Side-chain replacements in a minibinder designed against a ribbon-helix-helix protein

The target is a ribbon-helix-helix domain-containing protein from Alphaproteobacteria. The site is a largely helical surface flanked by strand and loop residues, and the 85-residue binder meets it with two helices and adjoining loops. All structures here are predictions, and the effect of each sequence change is deduced from those models rather than measured.

Target sequence: MSGRPVKRSLTLRGHRTSVSLEDAFWRAFREIAKEKDMPINVLAGDIDAARDPETGLASAIRVYVLGWYQSRR

Starting binder sequence: SEEEEEEEEDEDFDEDEYTPEGYAEFKKKYLALLKELESAEGGVDEESRQKAIFLIKVALQSWKEILERKRRREERAERKKKKEE

Structure prediction before any mutation:
């Protein structure tokens, strides 16, 4: 009903993992990957590699998505 | 999708990020961003601005629900413990 996070499967450098993302964030993330012409697992892997160790992958993806839209001047 | 993902256990859900301290920091950061987006002149493209505002609201709602869920689970466990006494 609400925009609850939903478990999403990703494969990062051969390792299966999951992130819990709201549908709105997941759709936006997929749209960004498509615009960059980049597989979503590759984009997620890049975000995972660059994130602060204290920041979870789901949170890092949310920050990435928001930063993307904020930077579109 | 509707493959074999519909029965994922909570163990794959990283609830450890969802703490009251994390919420406070998250809320503070996103409210500051929201204020910036609302006051920007010649800033973010309007469609992107509305999308970002929407996404911020989704994130805040998500945090509230997860923290409430964790709280209810703790409350339930404590009630069960008292019943065992």
């Amino acid at each position: 009903m609400s925009g609850r996070p939903v478990k999403r499967s990703l494969t990062l450098r051969g390792h299966r993992t999951s992130v819990s993302l709201e549908d709105a964030f997941w759709r936006a993330f997929r749209e960004i990957a498509k615009e960059k012409d980049m597989p979503i697992n590759v984009l997620a892997g890049d975000i995972d590699a660059a994130r602060d160790p204290e920041t979870g992958l789901a949170s890092a993806i949310r920050v990435y998505v928001l930063g993307w839209y904020q930077s579109r001047r | 999708s509707e493959e074999e993902e519909e029965e994922e256990e909570d163990e794959d859900f990283d609830e450890d990020e969802y703490t009251p301290e994390g919420y406070a920091e998250f809320k503070k950061k996103y409210l500051a961003l929201l204020k910036e987006l609302e006051s920007a002149e010649g800033g973010v493209d309007e469609e992107s601005r509305q999308k970002a505002i929407f996404l911020i609201k989704v994130a805040l709602q998500s945090w509230k629900e997860i923290l409430e869920r964790k709280r209810r689970r703790e409350e339930r466990a404590e009630r069960k413990k008292k019943k065992e006494e």

Replacements always refer to the binder. Each mutant is built on and compared with the baseline, the best design up to that point, which is initially the starting sequence.

The first mutant combines F13N, V44N and S48M, and computed binding goes down. Binder Phe13 rests against target Pro5 and Ser20, and binder Val44 against target Gln70; the small, polar asparagines keep none of these contacts. Binder Met48 retains target Tyr69 but leaves Arg72, whose backbone hydrogen bond with binder Asp45 also disappears. A new salt bridge from binder Lys51 to target Glu31 evidently does not compensate.

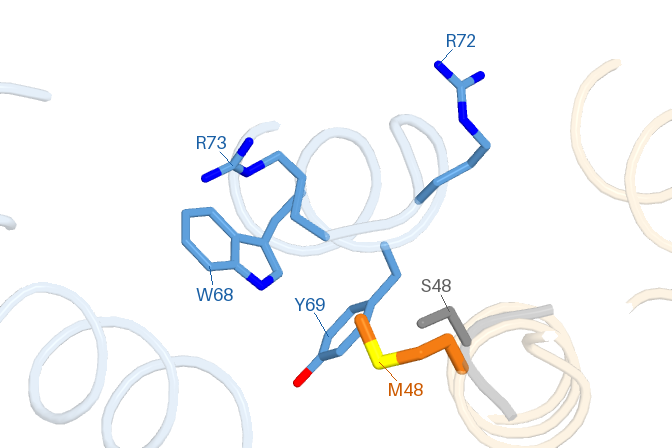
S48M near target Trp68, Tyr69, Arg72 and Arg73, with the old side chain gray, the new one orange and target residues blue. Here and below, any dashes link polar atoms that lie close in one sampled model; the text follows the consensus of the predictions, so the two can differ.

With D10F and L55H, predicted binding is greatly reduced. Binder Asp10 has no consistent partner, whereas Leu55, in the second helix, nestles among target Ala24, Phe25, Leu66 and Tyr69. The mutant cannot be placed reliably on the target, so its contacts are unknown. A polar imidazole in this hydrophobic patch is the likelier cause.

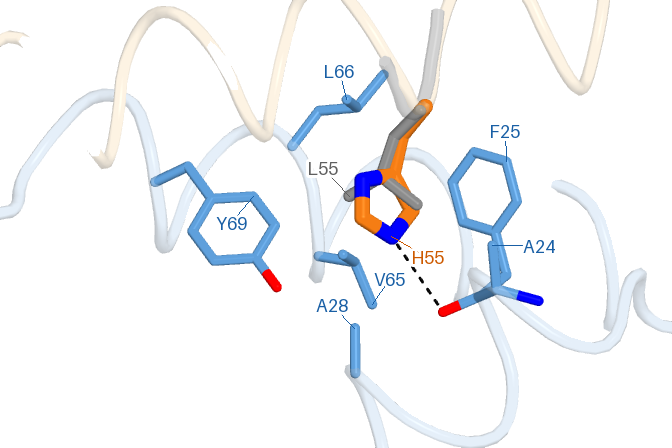
L55H among target Ala24, Phe25, Ala28, Val65, Leu66 and Tyr69.

E5A, D45S, A52G and W63Y together leave predicted binding essentially unchanged. Binder positions 5 and 63 stay clear of the target, and position 52 only grazes target Leu66 and Tyr69 as either residue. Binder Ser45 preserves the hydrogen bond to target Arg72, which runs between backbones, and adds contact with Arg73. The baseline stays.

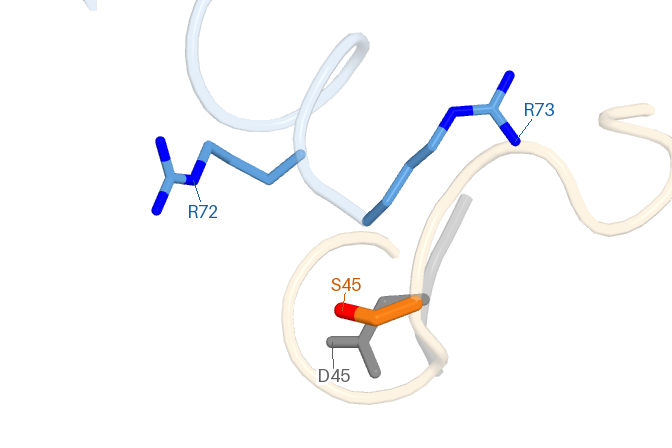
D45S beside target Arg72 and Arg73.

Pairing F13W with A59R makes little difference to computed binding, and neither is kept. Binder Trp13 holds target Pro5 and Ser20 more loosely than phenylalanine does. Binder Arg59 keeps the alanine's contact with target Phe25 and forms a salt bridge with Glu22, but it also approaches target Arg62, so attraction and repulsion may cancel.

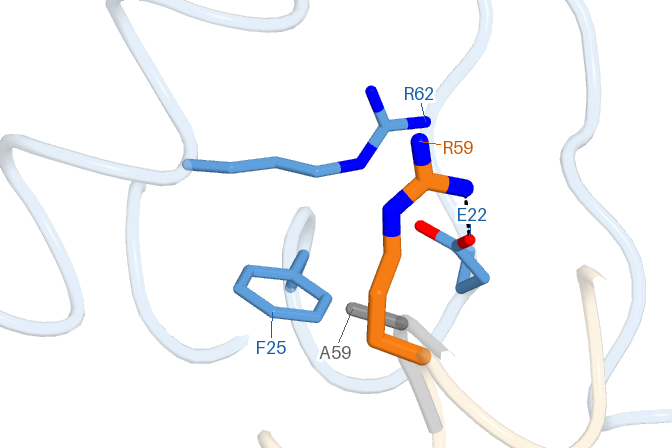
A59R with target Glu22, Phe25 and Arg62.

Predicted binding is likewise about the same with E8K, D10S and I66M, so the baseline stands. Binder positions 8 and 10 remain unengaged, and Met66 covers target Pro5 as the similarly hydrophobic isoleucine does. The hydrogen bond from binder Tyr18 to target Arg62 is lost without an evident net cost.

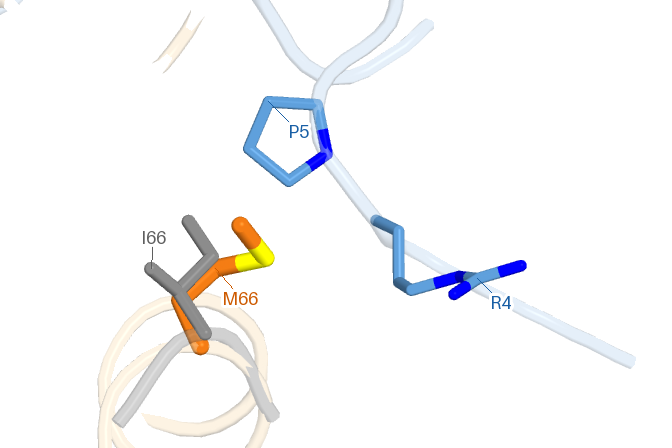
I66M near target Arg4 and Pro5.

The combination of E8D, V44I, F54Y and R69F is expected to enhance affinity, and it becomes the baseline. The new side chains explain little: binder Asp8 has no partner, Ile44 touches target Gln70 more lightly than valine, Tyr54 keeps the contact with target Ala24, and Phe69 just reaches target Arg4. The gain may come from the binder's N-terminal loop, where Asp12 now makes a backbone hydrogen bond with target Lys7, Glu17 forms a salt bridge with target Arg62, and Tyr18 meets target Pro5.

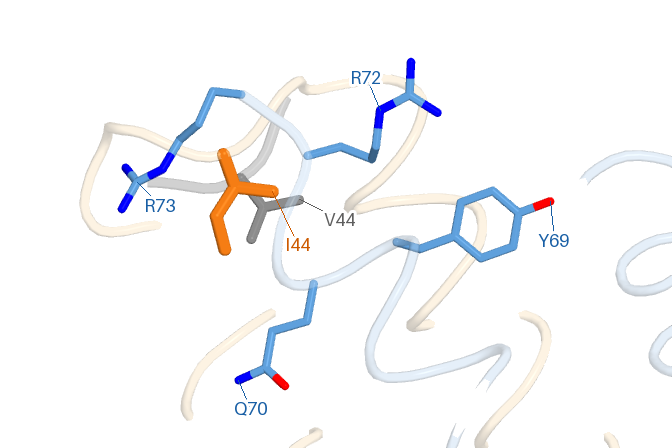
V44I near target Tyr69, Gln70, Arg72 and Arg73.

Computed binding goes up with F26Y and L33M, both in the first helix, and the pair is carried forward. Binder Phe26 has no steady contact, but tyrosine lies against target Ser59, a polar neighbor that may suit its hydroxyl. Binder Met33 keeps the leucine's hydrophobic contact with target Leu66 while releasing Gln70. Target Pro5 exchanges binder Tyr18 for Ser62 as a partner.

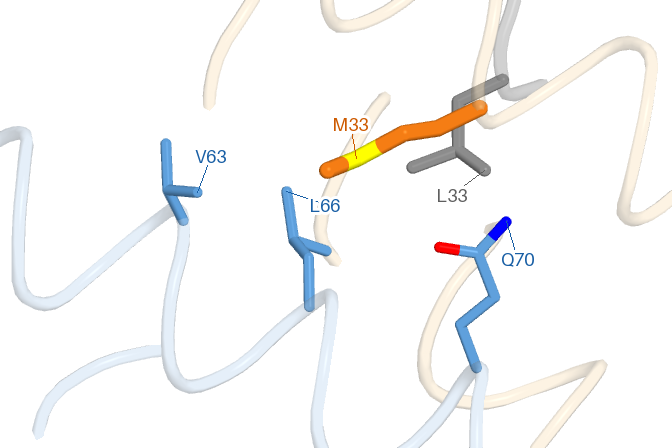
L33M with target Val63, Leu66 and Gln70.

A mutant bearing Y26N, L37D, K51R and I56L is computed to be strongly unfavorable. Binder Asn26 hydrogen-bonds to target Ser59, and Arg51 adds a salt bridge with target Glu31 while staying against Tyr69. However, binder Asp37 and Leu56 largely give up their predecessors' packing against target Gln70 and Leu66, respectively, and the backbone bond to target Arg72 breaks. The added polar contacts seem a poor exchange.

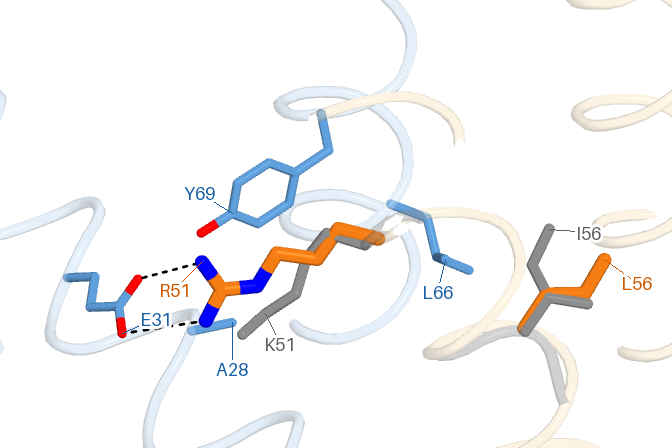
K51R and I56L with target Ala28, Glu31, Leu66 and Tyr69.

Predicted binding is improved by D12N and K27R, which both join the baseline. Binder Asn12 makes the same backbone hydrogen bond with target Lys7 as aspartate, and position 27 stays off the target. The contacts do not account for the gain.

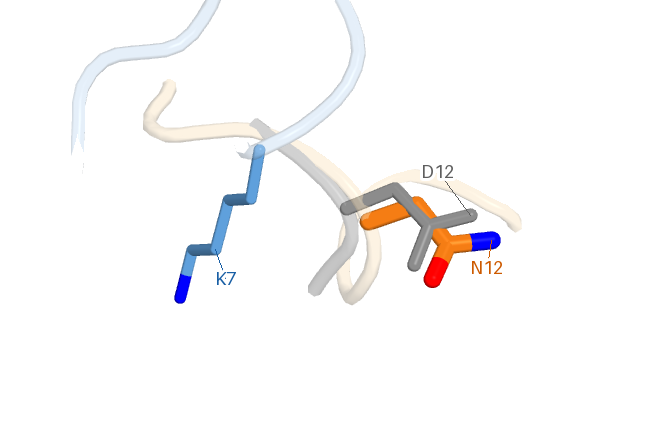
D12N beside target Lys7.

With E11Y, E17S, D45K and L55M, computed binding goes down sharply. Binder Tyr11 gains a hydrogen bond to target Arg4, Lys45 keeps the aspartate's contacts, and Met55 extends the leucine's reach to target Ala28 and Val65. Against this, Ser17 cannot maintain the salt bridge with target Arg62, and binder Asn12 and Asp14 lose their backbone bonds to target Lys7 and Ser20. Binder Val58 also leaves target Phe25. Release of the loop may outweigh the added packing.

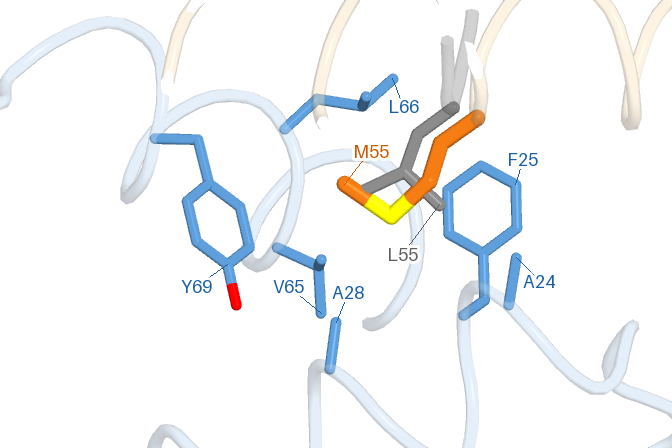
L55M among target Ala24, Phe25, Ala28, Val65, Leu66 and Tyr69.

A52I, Y54F and I56W are together expected to reduce affinity substantially. Binder Ile52 presses against target Tyr69 and Gln70, where alanine made only glancing contact with the surface. Binder Phe54 and Trp56 keep target Ala24 and Leu66, respectively. The extra bulk may shift the binder, since its loop loses target Pro5 and the backbone bonds to Lys7 and Ser20.

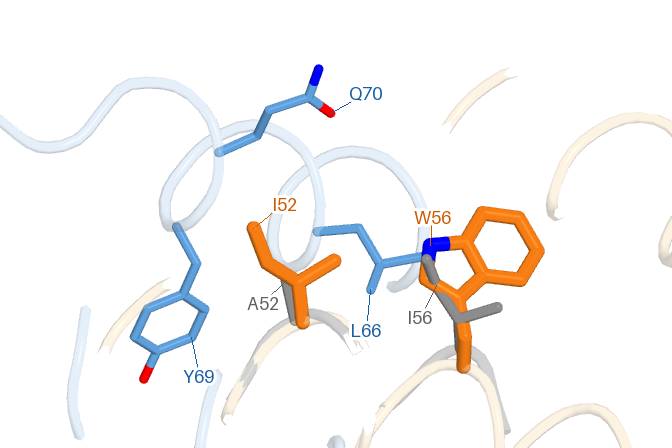
A52I and I56W facing target Leu66, Tyr69 and Gln70.

Predicted binding is also much reduced with Y18N and I44L. Binder Tyr18 contacts target Pro5 and hydrogen-bonds to Arg62 in the current baseline, while the shorter asparagine reaches neither. Binder position 44 moves from target Gln70 to Arg73. Backbone bonds to target Lys7, Ser20 and Arg72 all disappear, suggesting that both loops are unsettled.

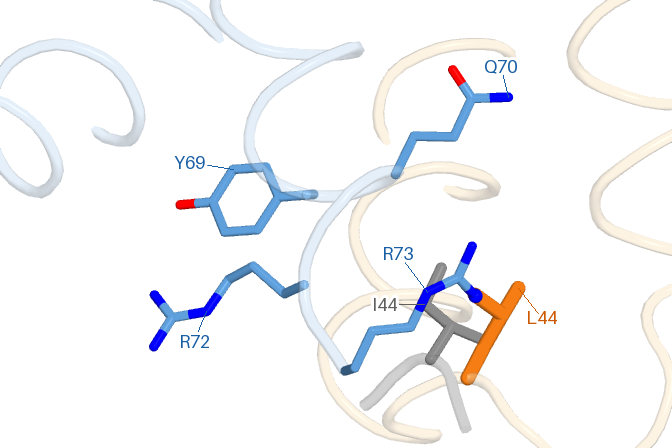
I44L near target Tyr69, Gln70, Arg72 and Arg73.

K29L, E36F and A52G are computed to be favorable as a set, and they form the new baseline. Binder Phe36 trades the glutamate's hydrogen bond to target Gln70 for packing against it, plausibly covering more surface. Binder Leu29 still only brushes target Val63, and Gly52 remains marginal beside target Leu66 and Tyr69. The gain comes even though binder Ile44 and Tyr54 ease away from target Gln70 and Ala24.

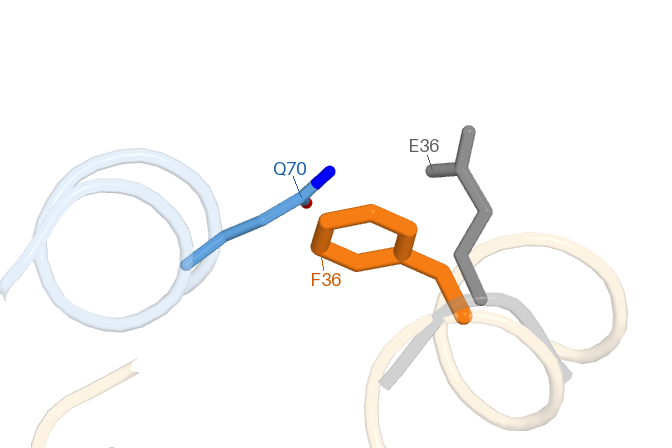
E36F beside target Gln70.

Computed binding goes down with F13Y and D45S. Binder Tyr13 leaves target Pro5, and neighboring Asp14 loses its backbone bond to target Ser20. Binder Ser45 now fails to hold the backbone bond to target Arg72 and only skims Arg72 and Arg73. Because serine kept that bond earlier, its effect appears to depend on the surrounding sequence.

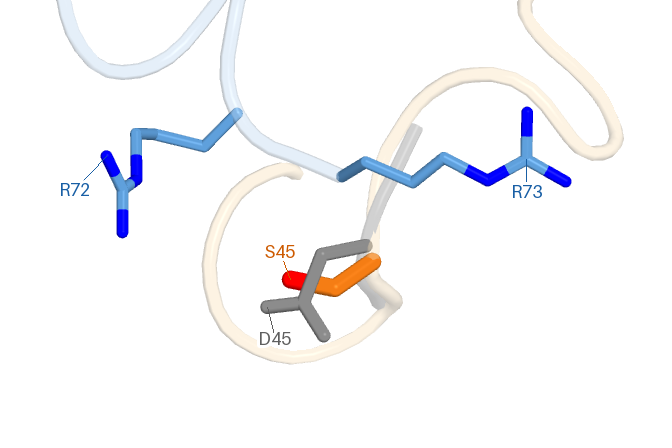
D45S with target Arg72 and Arg73.

The set D10W, Y26S, F36W and V58H is expected to reduce affinity greatly. Binder Trp10 newly contacts target Arg4, and Trp36 stays against target Gln70. However, binder Ser26 and Glu17 lose, respectively, the packing and the hydrogen bond at target Ser59. Binder His58 keeps target Glu22 but exchanges Phe25 for Gly3 and Ala24, perhaps because it is too large and polar for the valine's place.

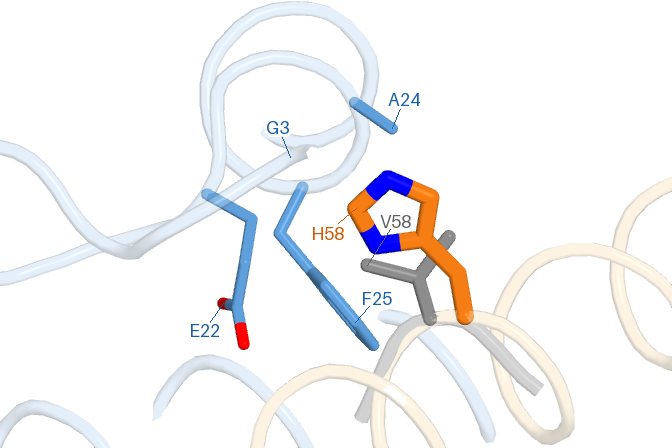
V58H near target Gly3, Glu22, Ala24 and Phe25.

For I44A with K51M, predicted binding is reduced. Binder Met51 lies against target Tyr69 as lysine does, but without the charge. Binder Ala44 drops the isoleucine's light contacts with target Tyr69, Gln70 and Arg72, and adjacent Asp45 stops packing against Arg72, so the larger side chain may help position this loop.

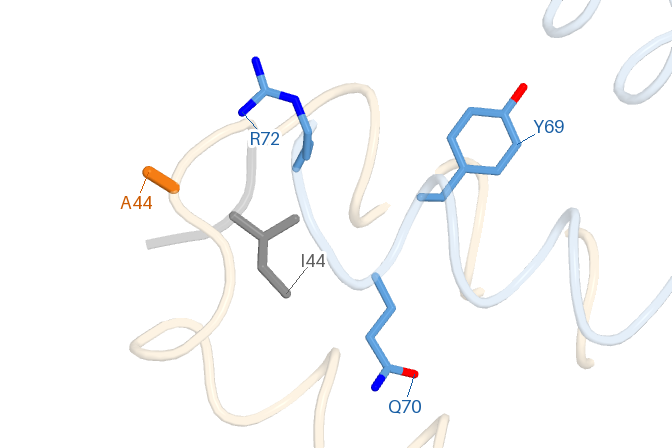
I44A near target Tyr69, Gln70 and Arg72.

The best design overall carries E8D, D12N, F26Y, K27R, K29L, L33M, E36F, V44I, A52G, F54Y and R69F. Its interface is modelled with confidence, and its predicted binding is greatly improved over the start.

Final binder sequence: SEEEEEEDEDENFDEDEYTPEGYAEYRKLYLAMLKFLESAEGGIDEESRQKGIYLIKVALQSWKEILEFKRRREERAERKKKKEE

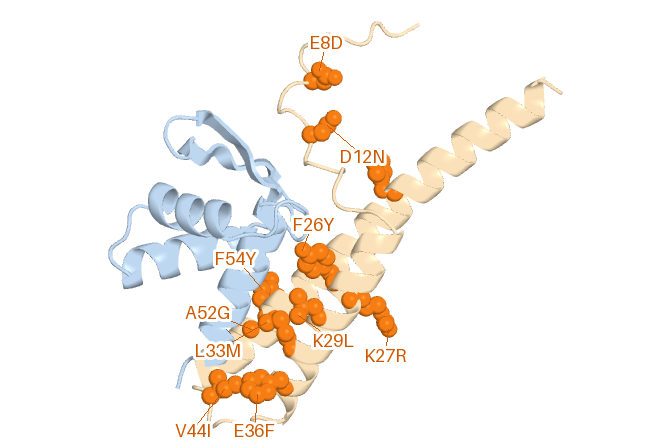
The final complex, with the target pale blue, the binder pale orange and side chains that differ from the start as orange spheres.

Although no mutant isolates a single replacement, the predictions favor a hydrophobic center with compact side chains. Binder Leu55, Val58 and Ala59 cover target Phe25, while Tyr30, Met33 and Ile56 cover target Leu66. Around them, they favor binder Tyr26 against target Ser59, the large nonpolar Phe36 and Leu37 against target Gln70, and Ser48 and Lys51 along target Tyr69, with a small residue at binder position 52.

At the edges, the predictions favor binder Phe13 against target Pro5, an acidic Glu17 and a long, hydrogen-bonding Tyr18 near target Arg62, and Ile44 supporting its loop. Backbone bonds from binder Asp14 to target Ser20 and from binder Asp45 to target Arg72 are worth preserving, since their loss repeatedly accompanies weaker predicted binding. The models argue against histidine at binder positions 55 and 58, added bulk at 52 and 56 together, small polar residues at 18 and 26, and salt bridges gained at the expense of existing packing.